# Replacements in a nanobody against a Streptacidiphilus dehydratase

The starting design is a nanobody whose three binding loops, CDR1 to CDR3, rest on a mostly helical face of 4a-hydroxytetrahydrobiopterin dehydratase from Streptacidiphilus. However believable, all structures and binding effects here are computed, not measured.

Target sequence: MMREPLADAAVTQGLASAPGWSREGDSLVAAYKPGRDRVLAFYTALAALEDELNHHATVTILYGSVALRVNTHDAGDRITATDLRFAERVAALAKDLDVPNT

Starting design: EVQLVESGGGLVQTGDSLRLSCAASGSTFIILNMAWFRQAPGKQRELVARVIFLTDITYADFAKVRFTISRDTAKQTVYLQMSSLRPEDTAVYYCAVSLLGLEYWGQGTQVTVSS

A model of the two together, with the target as the first chain:
């Protein structure tokens, strides 16, 4: 389990496998627009994924949009390989449910 | 661990109907992406129909008129009603689901349509 902060180049390279995610400071961020009718079902699936991975983002729901911010608290609130793996899995979940990025 | 069990395949004649079923078990999470694919010998596996978010349905062009996908959410089961079957529908039909971004496939059920 990789709990060490990543160098900037490693973060940049890792984001290639997580379409729709970007870096903002010491966090990875993404926003999705499932729409108001689907936001509850999307968040329920997202929360189940977070629990499966034992890794949880800051999640903001505004009407039909879901924004995520994640880093690794145990690594001094820095970006680790765990955060990149999380971003990749969330991107796959969104793709499988045909949920676009904002 | 998600397990998929397809049933309802068999040997039928041109013009007959069949109903395929696929029950998903081993998940405590609701499955929001369920699909049927088929593969005839020597051909690529192709989508037949898919349902996303319980009610968003996509059909392949060949399936739009003669096939109907539906689901029973309480049973986590997806169905494919096939009508007016023709010999070109002969294939192994596969159930596929996506759960938490991972794909799961059944072993397939053979449908054979004779002249």
């Amino acid at each position: 389990m990789m709990r060490e902060p990543l160098a900037d180049a490693a973060v940049t390279q890792g984001l290639a496998s997580a379409p729709g995610w970007s870096r903002e400071g010491d966090s990875l961020v993404a926003a999705y627009k499932p729409g108001r009718d689907r936001v509850l079902a999307f968040y329920t699936a997202l929360a189940a994924l977070e629990d499966e991975l034992n890794h949880h983002a800051t999640v903001t729901i505004l009407y039909g949009s879901v924004a995520l911010r994640v880093n690794t608290h145990d690594a001094g609130d820095r970006i680790t390989a765990t955060d990149l793996r999380f971003a990749e899995r969330v991107a796959a979940l969104a793709k499988d449910l045909d949920v676009p990025n904002t | 661990e998600v397990q998929l069990v397809e049933s309802g395949g068999g040997l039928v004649q041109t013009g007959d109907s069949l109903r395929l079923s696929c029950a998903a078990s081993g998940s405590t999470f609701i499955i929001l992406n369920m699909a049927w694919f088929r593969q005839a010998p020597g051909k690529q596996r192709e989508l037949v129909a898919r349902v996303i978010f319980l009610t968003d349905i996509t059909y392949a062009d060949f399936a739009k008129v003669r096939f109907t996908i539906s689901r029973d959410t309480a049973k986590q089961t997806v169905y494919l009603q096939m009508s007016s079957l023709r010999p070109e529908d002969t294939a192994v039909y596969y159930c596929a689901v996506s759960l938490l971004g991972l794909e799961y496939w059944g072993q397939g059920t053979q449908v054979t349509v004779s002249s």

Numbering runs sequentially along each chain, without an antibody scheme. In CDR1, Phe29 touches target Ala48, Leu32 meets target Ala41 and Leu97, and Asn33 hydrogen-bonds to the backbone of target Asp96. In CDR2, Ile52 and Phe53 gather around target Leu97, while Asp56 forms a salt bridge with target Arg38. CDR3 sets Ser98 against target Asp96, Leu100 against target Ala48, Leu49 and Glu52, and Leu102 against target Arg89. This design is the first running best, and replacements carry forward only when a design scores above the running best.

1. What does F53M in CDR2 do? The design scores below the running best. Phe53 lies against target Arg38, Ala41, Leu97 and Val99, a largely nonpolar patch. Flexible methionine may cover it less well than a flat ring, though the new complex cannot be modelled with confidence.

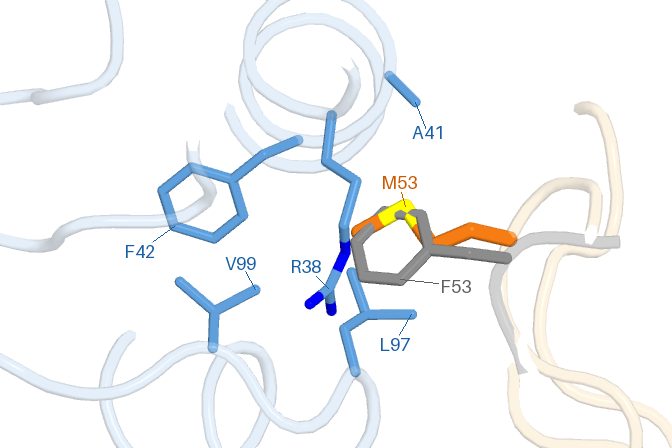
F53M, with the old side chain gray, the new one orange, and target Arg38, Ala41, Phe42, Leu97 and Val99 blue. Each close-up shows one of several predicted models, with close polar atoms joined by dashes; some don't hold up in repeat predictions, and the text doesn't count them.

2. How do F29Y in CDR1 and S98F in CDR3 fare together? They are expected to reduce affinity. The ring on target Ala48 acquires a hydroxyl, and the small serine on target Asp96 becomes bulky. With no reliable placement for this design, neither change can be singled out.

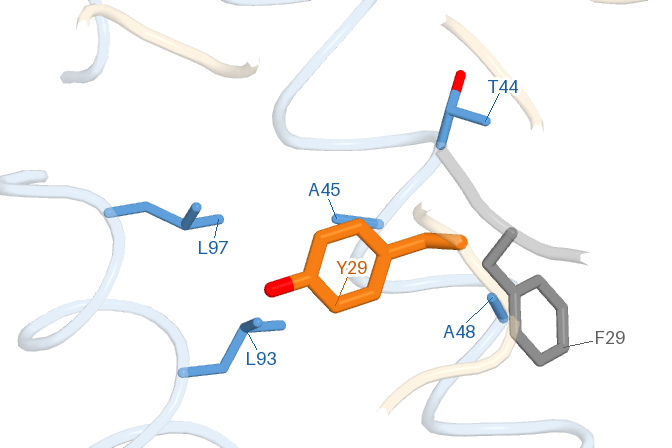
F29Y near target Thr44, Ala45 and Ala48.

3. What follows from pairing F53N with L102V in CDR3? This is expected to be a weaker binder. Asparagine puts a polar amide where a ring covered target Leu97 and Val99, and valine shortens the side chain that reached target Arg89. Either might cost packing, but the new contacts are uncertain.

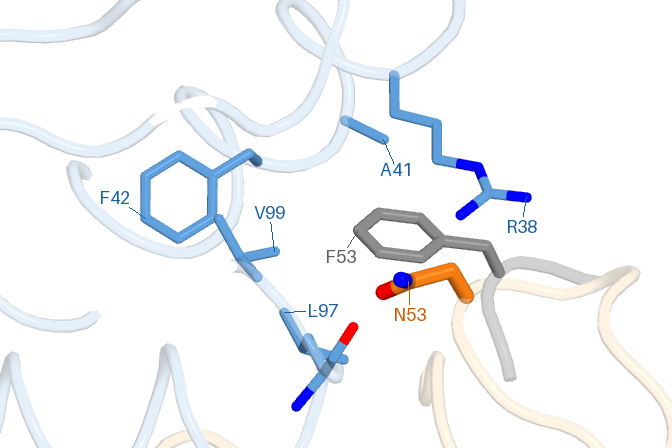
F53N laid onto the earlier pose, near target Arg38, Ala41, Leu97 and Val99.

4. What if CDR3 takes both L100F and L102A? The result scores below the running best. Leu100 fits against target Ala48, Leu49 and Glu52, with its backbone hydrogen-bonded to target Arg89, which Leu102 also touches. Enlarging one leucine and trimming the other may upset this fit, although no dependable pose emerges.

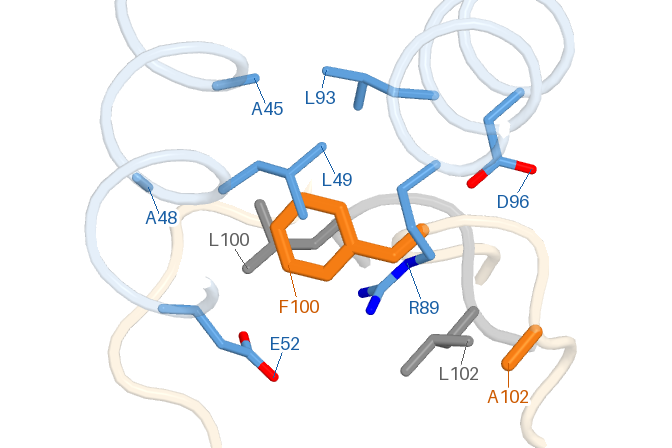
L100F and L102A with target Ala48, Leu49, Glu52 and Arg89.

5. How does F53Y compare with the running best? It is expected to reduce affinity. Tyrosine keeps the ring, so aromaticity alone seems insufficient. Its position is unresolved, but its hydroxyl may be awkward to bury near target Leu97 and Val99.

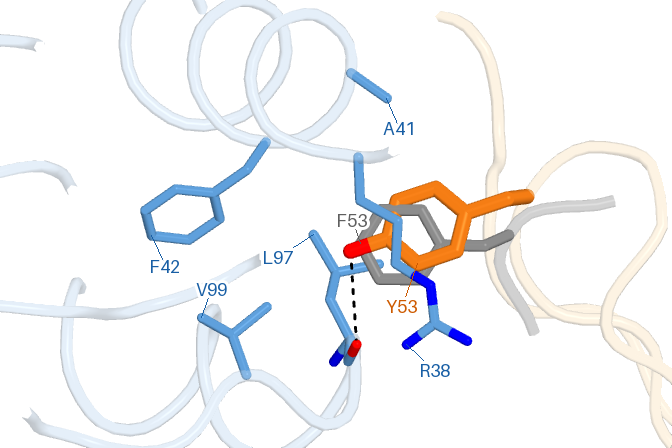
F53Y among target Arg38, Ala41, Phe42, Leu97 and Val99.

6. What is the effect of I30D in CDR1? The design scores about level with the running best and is not kept. Ile30 has no stable contact with the target, which may explain why a charge matters little here. How the new design sits remains unclear.

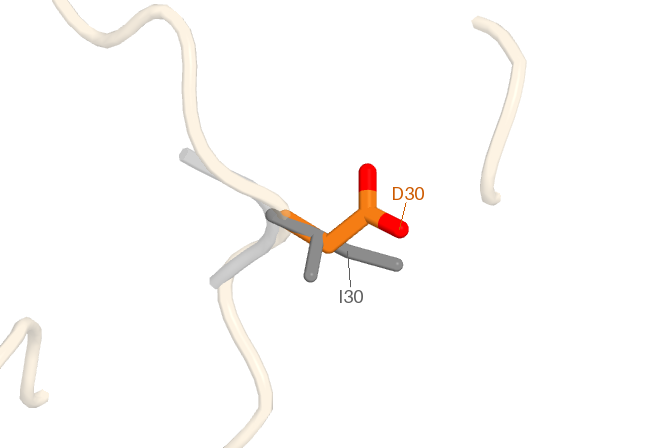
I30D, with no target residue near enough to draw.

7. What comes of L100N? The nanobody is expected to be a weaker binder. Asparagine is close to leucine in size but polar, and probably suits target Ala48 and Leu49 less well. This inference rests on the old contacts, since the new ones cannot be assigned.

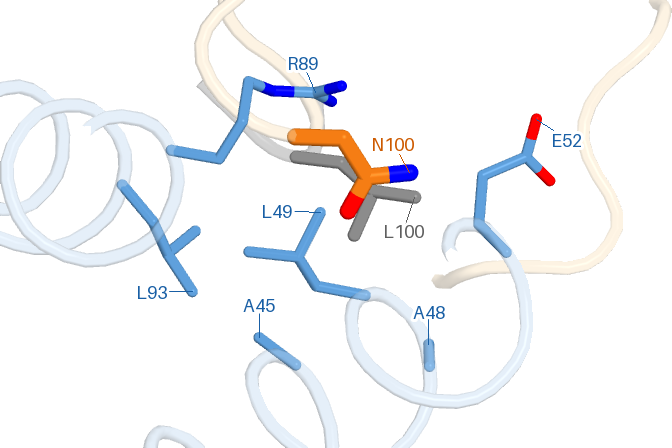
L100N laid onto the earlier pose, near target Ala48, Leu49, Glu52 and Arg89.

8. What happens when CDR1 combines F29Y with N33S? The design scores far above the running best and takes its place. Tyr29 still rests on target Ala48. Ser33 only grazes target Asp96 and Leu97, losing asparagine's hydrogen bond, and binder Glu103 comes near the like charge of target Asp96. These contacts do not explain the gain.

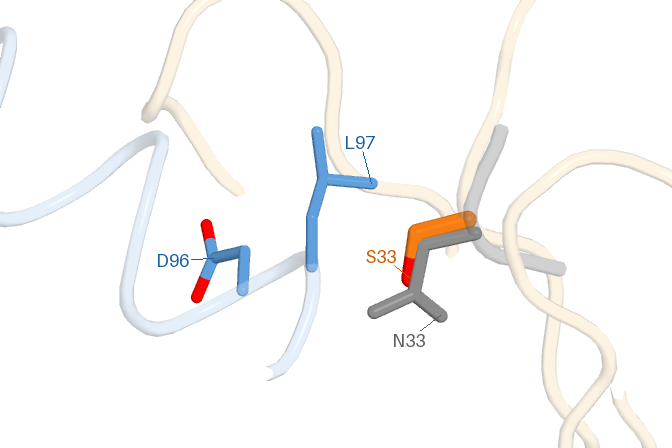
N33S beside target Asp96 and Leu97.

9. How does this running best respond to F53I? The replacement is expected to reduce affinity sharply. Phe53 here touches target Phe42 as well as Arg38, Ala41, Leu97 and Val99. Branched isoleucine yields no trustworthy pose, and the loss suggests that this patch needs shape as well as hydrophobicity.

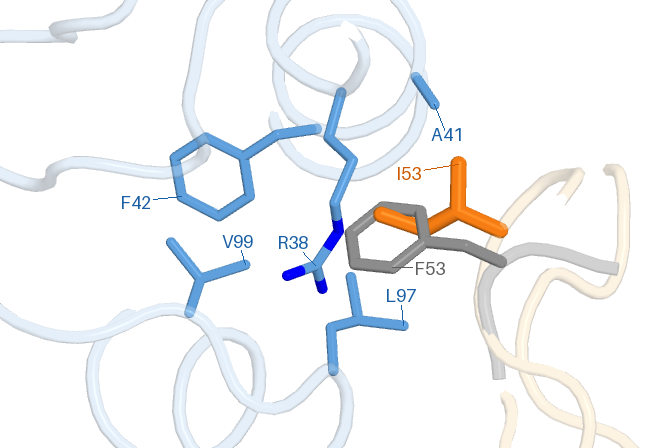
F53I with target Arg38, Ala41, Phe42, Leu97 and Val99.

10. What does S98F do by itself? It is expected to enhance affinity and is carried forward. Phe98 gives up serine's hydrogen bond to target Asp96 but still lies against that residue, perhaps covering more of it. Binder Ser33 now presses on it too, and binder Glu103 is no longer close to its charge. This design differs from design 2 only by N33S, so serine at 33 appears important in this combination.

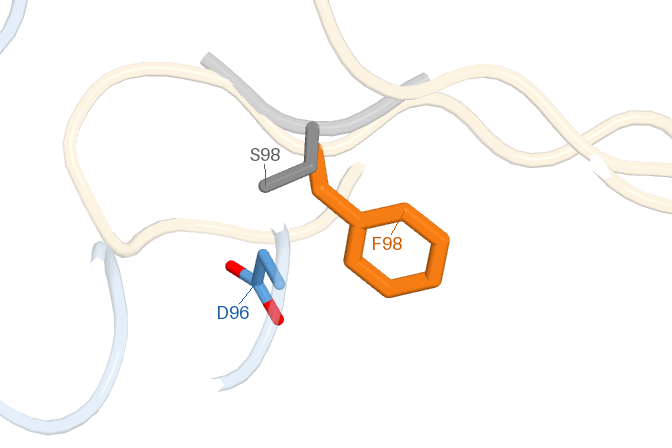
S98F next to target Asp96.

11. What results from Y29F together with L102A? The design is expected to be a much weaker binder. In the running best, Tyr29 touches target Ala48 and hydrogen-bonds to target Glu52, while Leu102 leans on target Arg89. Losing the hydroxyl, the leucine's reach or both could be responsible, and the new arrangement is too uncertain to say.

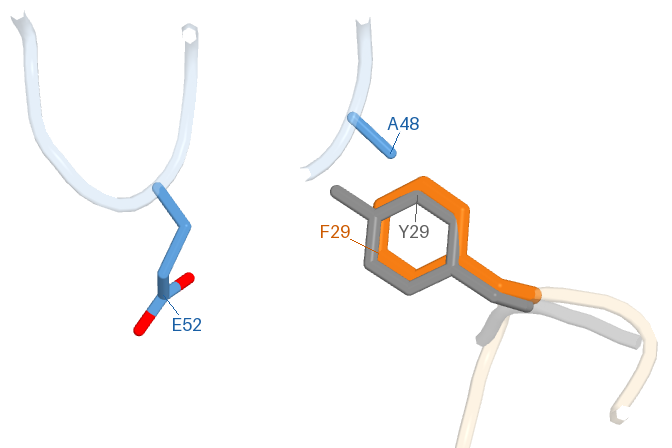
Y29F beside target Ala48 and Glu52.

12. Where do F53V and T55V in CDR2 leave the design? It scores far below the running best. Thr55 only brushes target Arg38, whereas Phe53 spans the nonpolar patch. Losing the ring is the likelier cause, given the single replacements at 53, but the changes come together and give no firm pose.

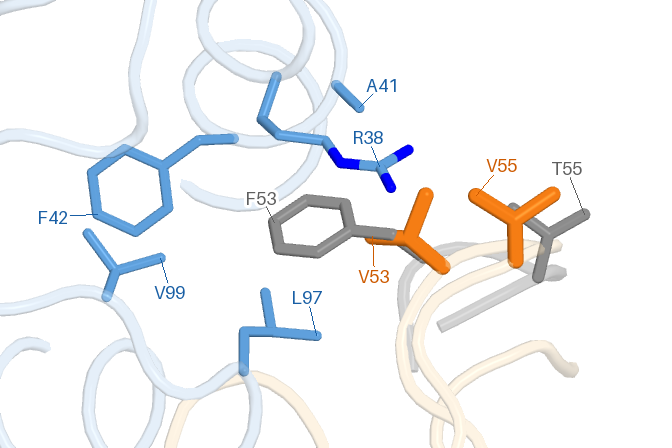
F53V and T55V laid onto the earlier pose, near target Arg38, Ala41, Leu97 and Val99.

13. What about L54E with T55N, also in CDR2? This is expected to be a stronger binder and becomes the running best. Position 54 has no lasting target contact before or after, and Asn55 loses threonine's faint touch on target Arg38. Elsewhere, binder Leu32 regains contact with target Ala41. Polar residues may suit this stretch of loop, but their own contacts offer no explanation.

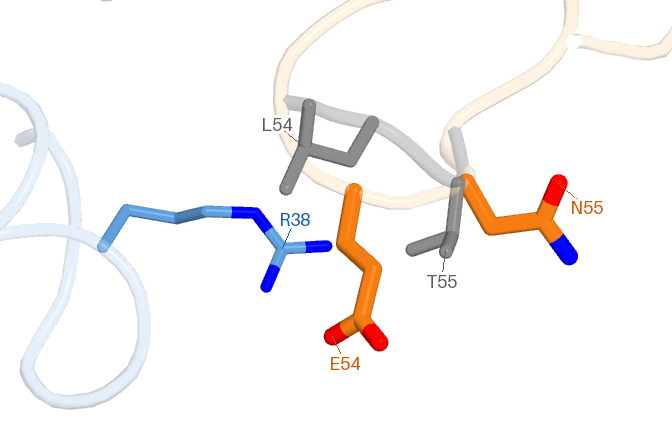
L54E and T55N with target Arg38.

14. How does I52N in CDR2 turn out? It is expected to reduce affinity greatly. Ile52 sits against target Leu97 and Asp98. Asparagine cannot be placed reliably, but a polar amide is plausibly a poor substitute for hydrocarbon next to that leucine.

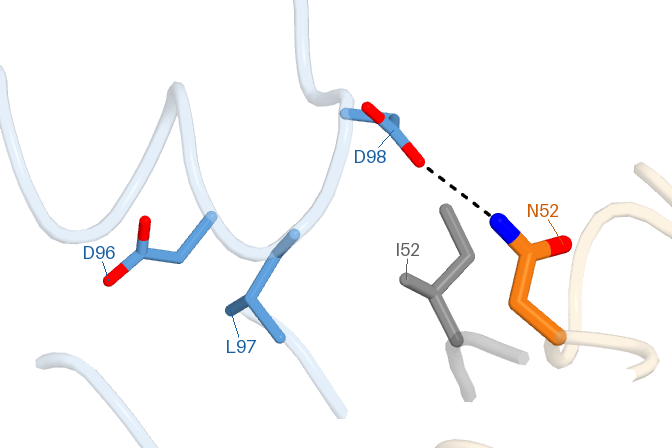
I52N near target Asp96, Leu97 and Asp98.

15. What do L100F and L102A do in the present background? The design scores far below the running best. Phe100 keeps the contacts with target Ala48, Leu49 and Glu52 and the backbone hydrogen bond to target Arg89, but Ala102 no longer holds against that arginine. This points toward L102A, though a poorer fit of the ring cannot be excluded.

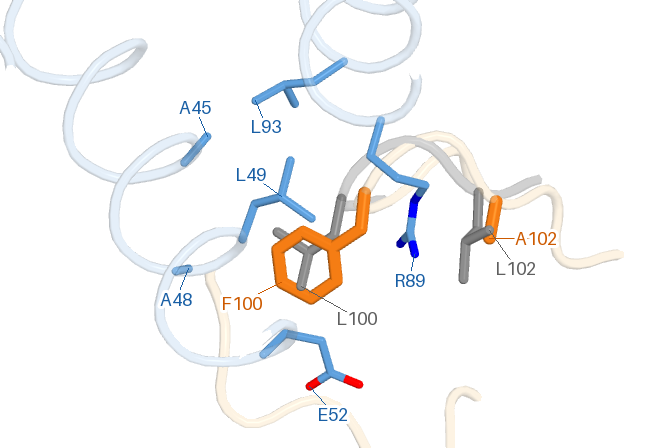
L100F and L102A beside target Ala48, Leu49, Glu52 and Arg89.

16. What does D56Y in CDR2 bring? The nanobody is expected to be a far weaker binder. Tyr56 lies against target Asp37 and Arg38 but cannot form aspartate's salt bridge. The binder shifts, gaining backbone hydrogen bonds from CDR3 to target Lys95 and Asp96. Meanwhile Tyr29 leaves target Ala48, Leu32 leaves target Ala41, and binder Arg50 loses its salt bridge to target Asp98. The charge pair at 56 may therefore help hold the whole orientation.

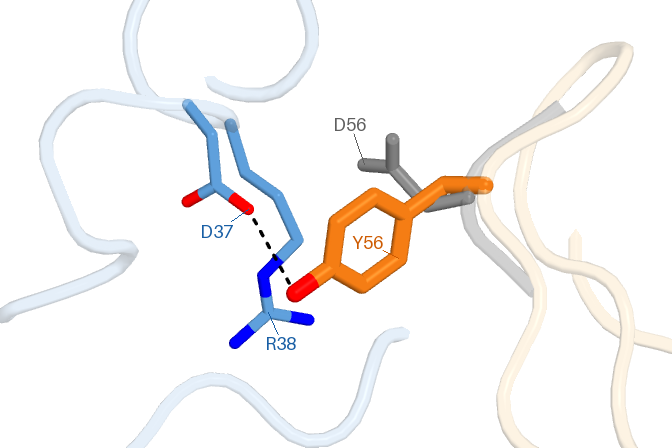
D56Y near target Asp37 and Arg38, with the old binder laid onto the new pose.

The best overall is design 13, carrying F29Y, N33S, L54E, T55N and S98F. It scores far above the start, and its interface is predicted with moderate confidence.

Final design: EVQLVESGGGLVQTGDSLRLSCAASGSTYIILSMAWFRQAPGKQRELVARVIFENDITYADFAKVRFTISRDTAKQTVYLQMSSLRPEDTAVYYCAVFLLGLEYWGQGTQVTVSS

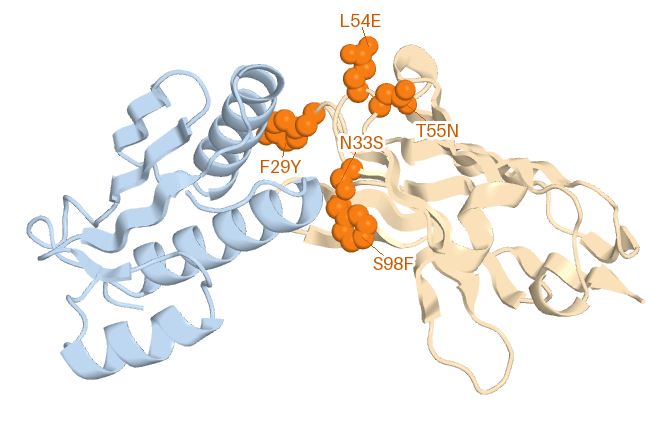
The final complex, with the target pale blue, the binder pale orange and side chains that differ from the start as orange spheres.

Against this target, the predictions favor nonpolar side chains on two patches. Around target Ala41, Leu97 and Val99, they favor binder Phe53 over methionine, tyrosine or isoleucine, with hydrophobic Ile52 alongside. Around target Ala48, Leu49 and Arg89, they favor binder Leu100 and probably Leu102, which is never replaced alone. Charge pairs complete the modelled interface: binder Asp56 with target Arg38, and the untested binder Arg50 with target Asp98.

Near target Asp96, the favored combination is a bulky binder Phe98 with a small Ser33, which hydrogen-bonds to the target backbone in the final model. Binder Tyr29, Glu54 and Asn55 accompany predicted gains without individual proof. The changes to avoid are replacing Phe53, putting a polar amide at 52 or 100, trading the charge at 56 for a ring and, less certainly, shortening Leu102.